A minibinder for a UspA domain-containing protein

The starting design is an 89-residue helical minibinder set against a UspA domain-containing protein from Alphaproteobacteria.

Target: MFNKILCAVDGSEHSMRAVEKAAALALKFEGELIFLTVAKAVKMNEGLRRFMEVEHVSGQDAQYVLDSFSQEVLNEAKEIAKKVGVENIKTEVKVGPPARSIVEFADKNKVDAIVMGSRGHGDLESLLLGSVSHKVASLSKVTCVTVR

Starting design: QSFFEKTAEKLQKALDEVEKQSDKKDVVKKAKKELKKAVKAKDDKEFDKEAKNLIKAVRKASEKNKLPDDVRKKLILLQAILFIFWQQQ

Backbone model:
Amino acid sequence: MFNKILCAVDGSEHSMRAVEKAAALALKFEGELIFLTVAKAVKMNEGLRRFMEVEHVSGQDAQYVLDSFSQEVLNEAKEIAKKVGVENIKTEVKVGPPARSIVEFADKNKVDAIVMGSRGHGDLESLLLGSVSHKVASLSKVTCVTVR
Amino acid sequence: QSFFEKTAEKLQKALDEVEKQSDKKDVVKKAKKELKKAVKAKDDKEFDKEAKNLIKAVRKASEKNKLPDDVRKKLILLQAILFIFWQQQ
């Protein structure tokens, strides 16, 4: 039963196809739909830090723009889901290791299923599952749906 | 499309707008060329080299065209974000 569906998104083609499928499932079963994007922690190298200091660009300004990219991904996912017909949509952003963050969020919020693209950004095309989707499938105690 | 590619597109669009409203279009076109080279970099060493060239070209475009502070800061910020996302690839 698909009463509460978590869809992990990173903006890749596979993840956006997963958004459509997650929305279709949520609509069909009248379930809640949550979109989650996980941002990796960013390490700022010395050259970049120096450039920002010289140009008087604050770390807060950079963080604001980085946050806007996460919101763009989630907004795109919401628009796709709304076109499918889903109205009960929640969005969340987490920072951390992607697979662990997805599984921990799913456990905490007692989701019934995790939907995600079979591959994300930077995964080898020869793999059936990218590194994140493989780890989530291995760690999760709930149904995982990977979308090609 | 990666966040790196999305950031590169945003920076490209910002430079297109600057070029449209600038008297000294040549220096803006130079900055756009340097952006394309940075996007095509194959490793960290090449990217660091092309990123330095991009920084110089954008600064020159900003100075020669006397860009407003908010426009100059936007270009600098997009460059910083591009470099951050390079590291995530």
């Amino acid at each position: 039963m698909f009463n509460k569906i978590l869809c992990a998104v990173d903006g890749s083609e596979h993840s956006m196809r997963a958004v459509e499928k997650a929305a279709a499932l949520a609509l069909k079963f009248e379930g809640e739909l949550i979109f989650l994007t996980v941002a990796k922690a960013v390490k700022m190298n010395e050259g970049l830090r120096r450039f920002m200091e010289v140009e008087h660009v604050s770390g807060q300004d950079a963080q604001y723009v980085l946050d806007s990219f996460s919101q763009e991904v989630l907004n795109e996912a919401k628009e796709i889901a709304k076109k499918v017909g889903v109205e009960n949509i929640k969005t969340e952003v987490k920072v951390g290791p992607p697979a662990r963050s997805i599984v921990e969020f799913a456990d905490k919020n007692k989701v019934d299923a995790i939907v995600m693209g079979s591959r994300g950004h930077g995964d080898l095309e020869s793999l059936l599952l990218g590194s994140v989707s493989h780890k989530v499938a291995s760690l999760s105690k709930v149904t995982c749906v990977t979308v090609r | 499309q990666s966040f790196f590619e999305k950031t590169a597109e945003k920076l490209q669009k910002a430079l297109d707008e600057v070029e449209k409203q600038s008297d000294k279009k040549d220096v803006v076109k130079k900055a756009k060329k340097e952006l394309k080279k940075a996007v095509k970099a194959k490793d960290d060493k090449e990217f660091d080299k092309e990123a330095k060239n991009l920084i110089k070209a954008v600064r020159k475009a900003s100075e020669k065209n006397k860009l407003p502070d908010d426009v100059r800061k936007k270009l600098i910020l997009l460059q910083a974000i591009l470099f951050i996302f390079w590291q995530q690839q």

The binder's fourth helix lies along a hydrophobic surface that includes target Leu48, Phe51, Val65 and Phe69. Its first helix reaches target Phe69 and Glu72, and its third reaches Phe51 and Glu55. All structures and binding outcomes here are computed, not measured. Every swap is in the binder.

Binder Ala80 rests on target Met52, and Phe83 on target Leu48. True or false: Ala80→Leu/Phe83→Leu changes binding very little.

Result: False; predicted binding improves greatly, and this becomes the working design. Leu80 reaches target Phe51, Val57 and Val65, while Leu83 keeps Leu48 and adds Phe51. The leucines probably fit this hydrophobic surface better, though neither can be credited alone.

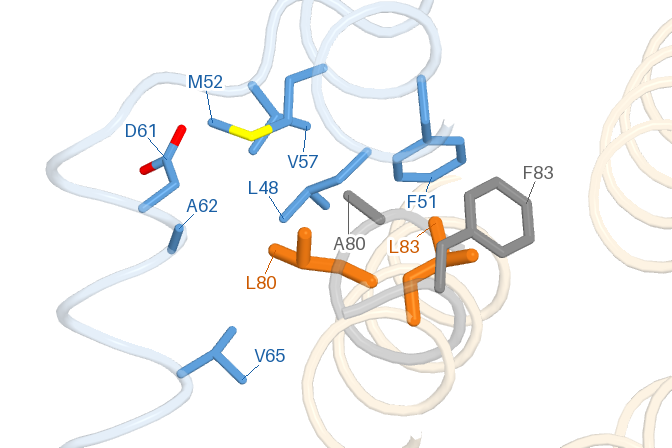
Ala80→Leu/Phe83→Leu, with old side chains gray, new ones orange, and target residues including Leu48, Phe51 and Met52 blue. Each close-up shows one of several predicted models, with close polar atoms joined by dashes; the text follows the consensus of the predictions, so the two can differ.

Binder Lys52 and Lys73 have no lasting contact with the target. Might Lys52→Glu/Lys73→Arg make a weaker binder?

Result: Not weaker, just about equivalent in the prediction, so the working design stands. Glu52 forms a salt bridge with target Arg50, while Arg73 finds no regular partner.

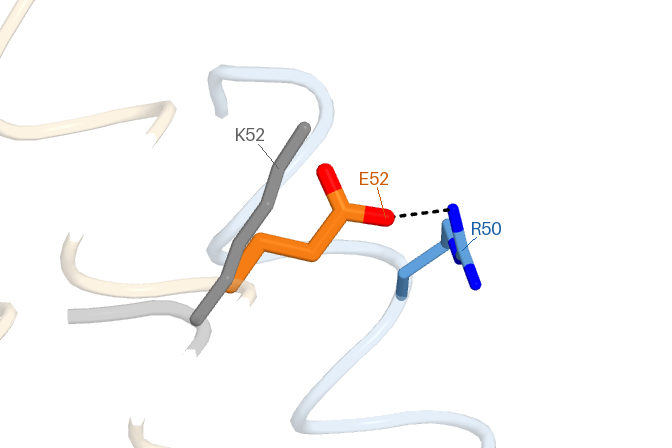
Lys52→Glu beside target Arg50.

Binder Arg59, in the third helix, leans on target Val54 and pairs with Glu55. Does Arg59→Leu improve or worsen binding?

Result: It sharply worsens predicted binding and is dropped. The mutant cannot be placed reliably on the target. Leucine has no charge, so losing the salt bridge is a plausible cause.

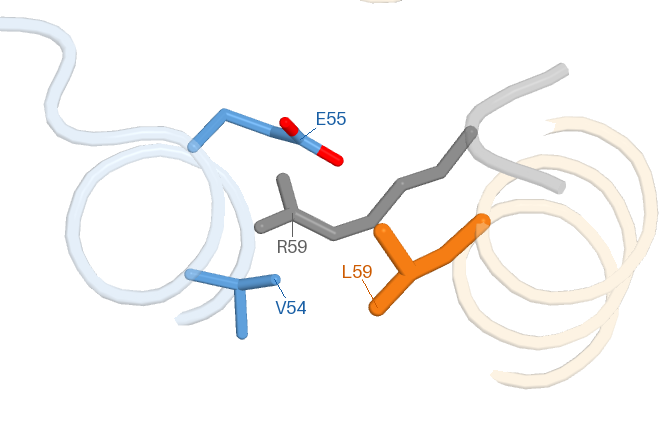
Arg59→Leu with target Val54 and Glu55.

Binder Lys52, also in the third helix, still lacks a target partner. Rate Lys52→Glu alone: helps, hurts, or neutral?

Result: Neutral, as modelled, and not kept. The bridge to target Arg50 appears again, but perhaps only repays the cost of drawing both charges away from water.

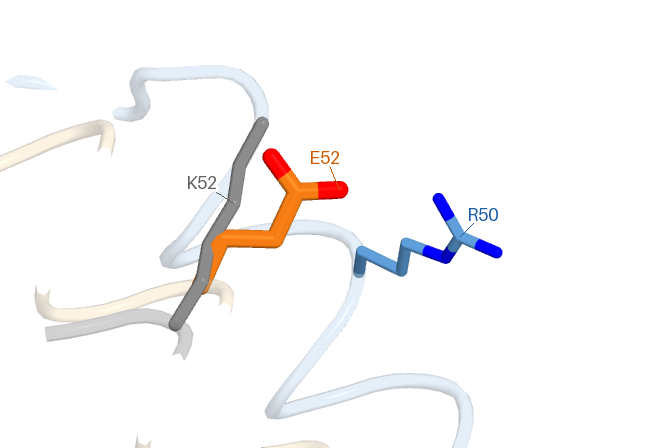
The single swap Lys52→Glu with target Arg50.

Binder Gln1 has no settled contact, while Leu80 sits against target Phe51, Val57 and Val65. Would Gln1→His/Leu80→Trp strengthen the grip?

Result: No, the predicted grip is far weaker, with no dependable placement, and both swaps are dropped. Tryptophan is probably too bulky here, though its effect is not isolated.

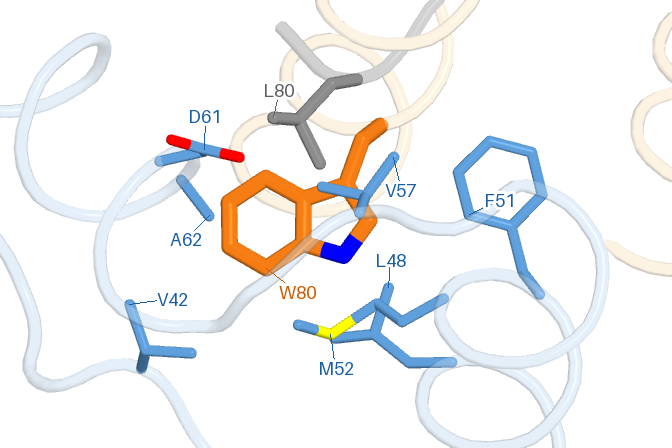
Leu80→Trp among target residues including Phe51, Met52 and Val57.

Return to binder Arg59 and its contacts with target Val54 and Glu55. Does Arg59→Asn weaken binding?

Result: Yes, predicted binding falls steeply, and arginine stays. Asn59 hydrogen-bonds to target Glu55, but a short, neutral side chain seems a poor substitute for a positive charge paired with that glutamate.

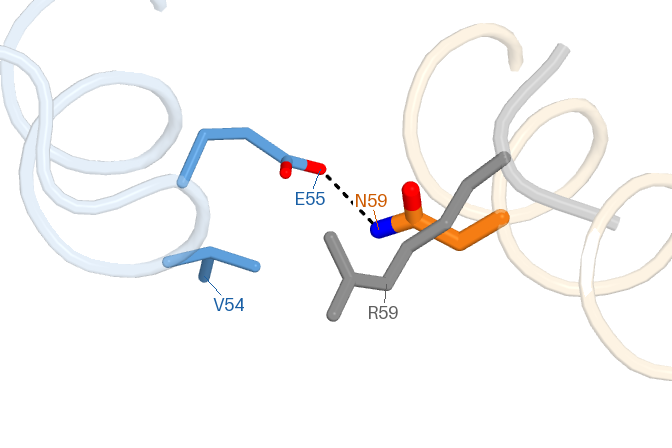
Arg59→Asn with target Val54 and Glu55.

Binder Ile84 touches target Val42, Ala62 and Val65; Gln88 touches target Lys40 and Leu66 and hydrogen-bonds to the Lys40 backbone. True or false: Ile84→Thr/Gln88→Leu changes binding very little.

Result: False; predicted binding deteriorates badly, and the mutant is set aside. Its placement is uncertain. Threonine offers less hydrophobic surface and leucine's side chain cannot hydrogen-bond, so either could be responsible.

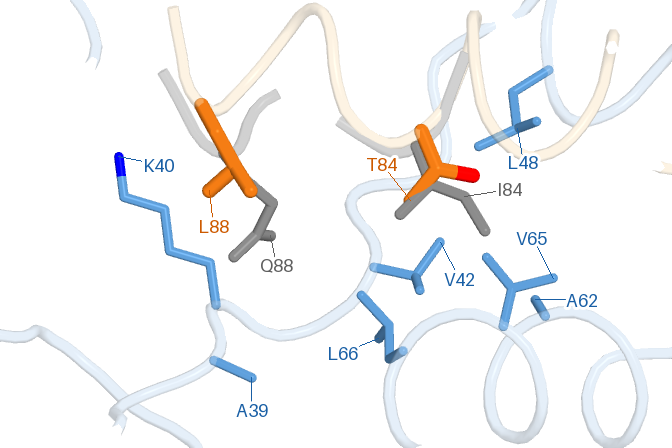
Ile84→Thr/Gln88→Leu near target Lys40, Val42, Ala62 and Leu66.

Binder Ile81, in the fourth helix, lies against target Val65. Might Ile81→Gly make a weaker binder?

Result: Not weaker; it is predicted to be stronger, in fact, and becomes the working design. Gly81 only grazes Val65, but binder Lys73 and Leu77 now engage target Asp61, and binder Lys10 reaches target Phe69, although some packing elsewhere goes. Removing bulk may let the helix settle better, outweighing glycine's usual cost to helix stability.

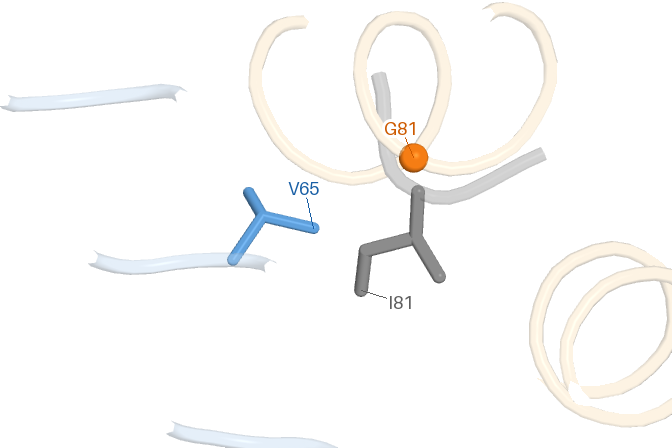
Ile81→Gly beside target Val65.

Binder Lys6, in the first helix, brushes target Phe69; Ile55, in the third, touches target Phe51. Does Lys6→Arg/Ile55→Arg improve or worsen binding?

Result: It improves predicted binding, and both swaps join the working design. Arg6 rests on target Phe69 and bridges to Glu72 and Glu76. Binder Arg55 lies along target Phe51 and Val54 and bridges to Glu55. Arginine's length and charge seem to suit hydrophobic patches edged by acids, though each swap's share is unknown.

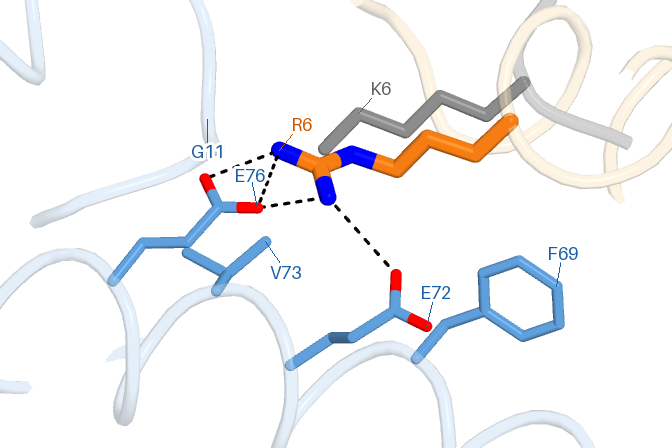
Lys6→Arg near target Phe69, Glu72 and Glu76.

Binder Phe3 contacts target Phe69 and Val73; Lys10 contacts target Phe69 and pairs with Glu72. Rate Phe3→Tyr/Lys10→Ile: helps, hurts, or neutral?

Result: It hurts predicted binding and is dropped. Tyr3 keeps the same partners, whereas Ile10 loses the salt bridge and scarcely reaches Phe69, making it the likelier cause.

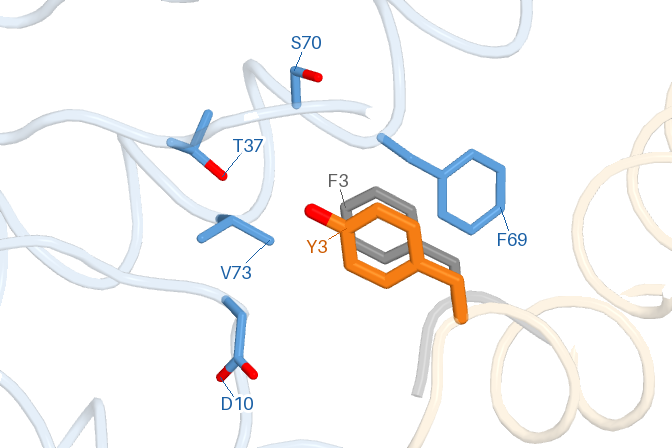
Phe3→Tyr near target Phe69 and Val73.

Binder Leu77, in the fourth helix, meets target Asp61, Tyr64 and Val65. Would Leu77→Arg strengthen the grip?

Result: No, predicted binding stays roughly level, and leucine remains. Arg77 keeps Tyr64 and bridges to Asp61, but gives up Val65, and binder Lys73 loses its own Asp61 bridge. One charge pair apparently replaces another.

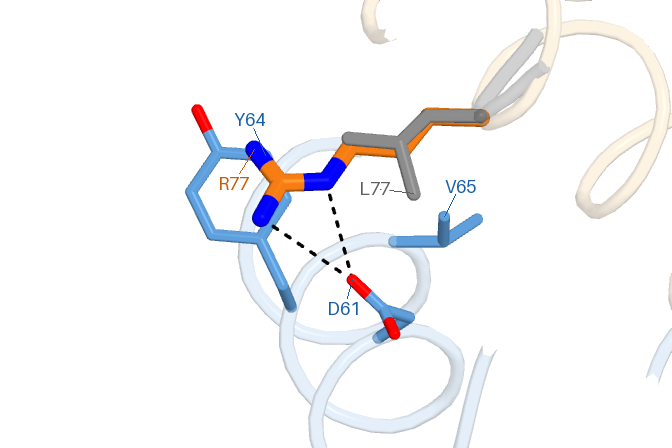
Leu77→Arg with target Asp61, Tyr64 and Val65.

Binder Gln87 touches Lys43 in a target loop and hydrogen-bonds to its backbone. Does Gln87→Arg weaken binding?

Result: No, modelled binding looks unaffected, and the swap is not kept. Arg87 hydrogen-bonds to target Asn45 instead, seemingly an even trade.

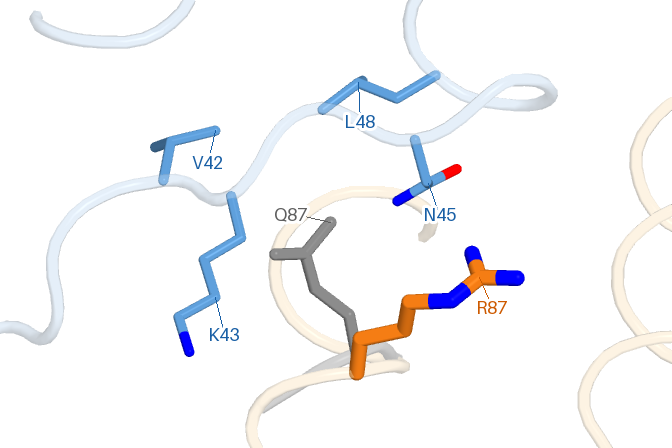
Gln87→Arg near target Lys43 and Asn45.

Binder Arg59 pairs with target Glu55, and Leu77 touches target Asp61, Tyr64 and Val65. True or false: Arg59→Gln/Leu77→Ile changes binding very little.

Result: True in the prediction, so the working design stands. Ile77 keeps Asp61 and Tyr64, while Gln59 has no lasting contact. Losing Arg59 may be tolerable now because binder Arg55 also pairs with target Glu55, though the accompanying swap clouds the comparison.

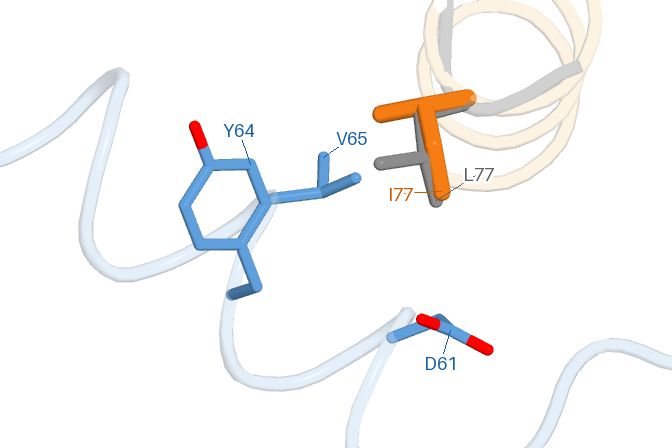
Leu77→Ile with target Asp61, Tyr64 and Val65.

Binder Thr7 rests on target Phe69, and Gln87 holds the target's Lys43 backbone. Might Thr7→Met/Gln87→Asp make a weaker binder?

Result: Yes, a weaker one is predicted, and it is dropped. Met7 only skims target Val65 and Phe69, and Asp87 only skims target Lys43 and Asn45. Looser packing or the missing hydrogen bond could explain it.

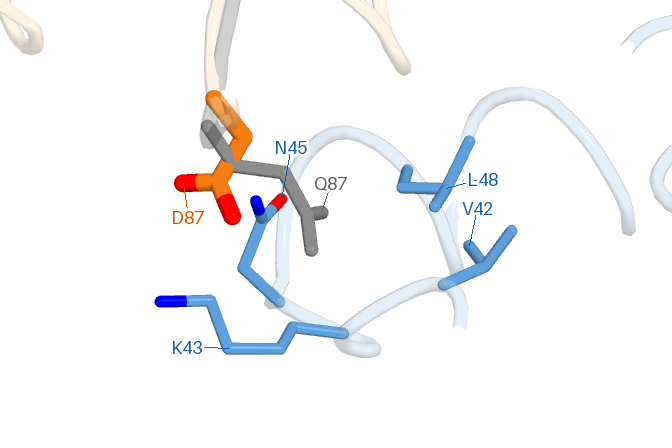
Gln87→Asp near target Lys43 and Asn45.

Binder Arg6 engages target Phe69, Glu72 and Glu76; Phe85 covers target Val65, Leu66 and Phe69. Does Arg6→Asp/Phe85→Val improve or worsen binding?

Result: It worsens predicted binding and is not kept. Asp6 loses its hold, plausibly repelled by the glutamates, and the smaller Val85 retains only Phe69. Both may contribute.

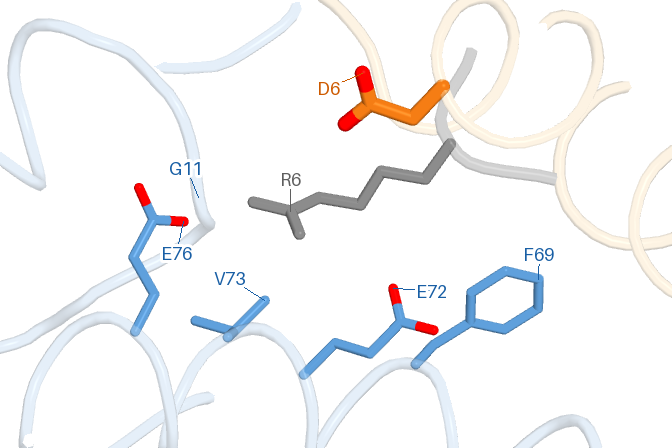
Arg6→Asp near target Phe69, Glu72 and Glu76.

Binder Gly81 makes only glancing contact with target Val65. Rate Gly81→Phe: helps, hurts, or neutral?

Result: It hurts predicted binding severely, and glycine stays. Phe81 reaches target Val65 and Phe69, but binder Arg6 and Lys10 lose Phe69, and Arg6 loses its Glu72 bridge. The ring probably crowds the first helix off its site.

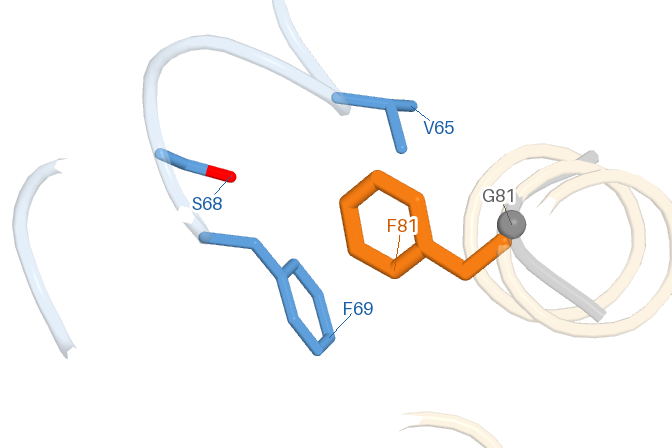
Gly81→Phe with target Val65, Ser68 and Phe69.

The best design overall carries Lys6→Arg/Ile55→Arg/Ala80→Leu/Ile81→Gly/Phe83→Leu. Its interface is confidently modelled, and it is predicted to bind far better than the start.

Final design: QSFFERTAEKLQKALDEVEKQSDKKDVVKKAKKELKKAVKAKDDKEFDKEAKNLRKAVRKASEKNKLPDDVRKKLILLQLGLLIFWQQQ

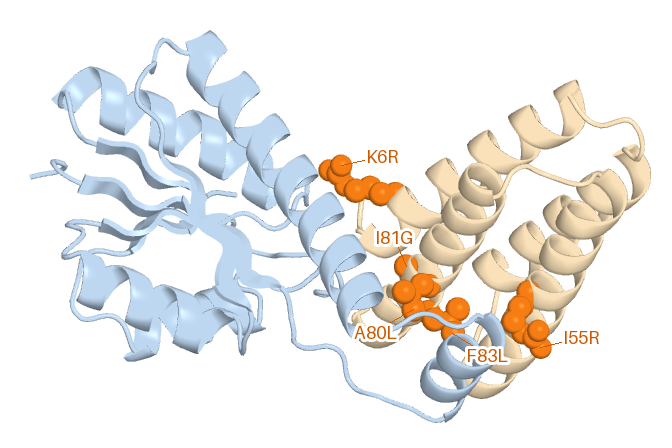
The final complex, with the target pale blue, the binder pale orange and the changed side chains as orange spheres.

The predictions favor a hydrophobic fourth helix, with leucines at binder positions 80 and 83 against target Phe51, supported by binder Ile84 and Phe85, and minimal bulk at 81. They favor positive charges around it: binder Arg6 and Lys10 toward target Glu72, Arg6 also toward Glu76, and arginine at binder 55 and 59 toward target Glu55. Hydrogen-bond donors at binder 87 and 88 appear to suit the target's loop. The predictions argue against large rings at 81 and probably 80, against leaving those target glutamates unpaired, and against assuming that every added salt bridge helps.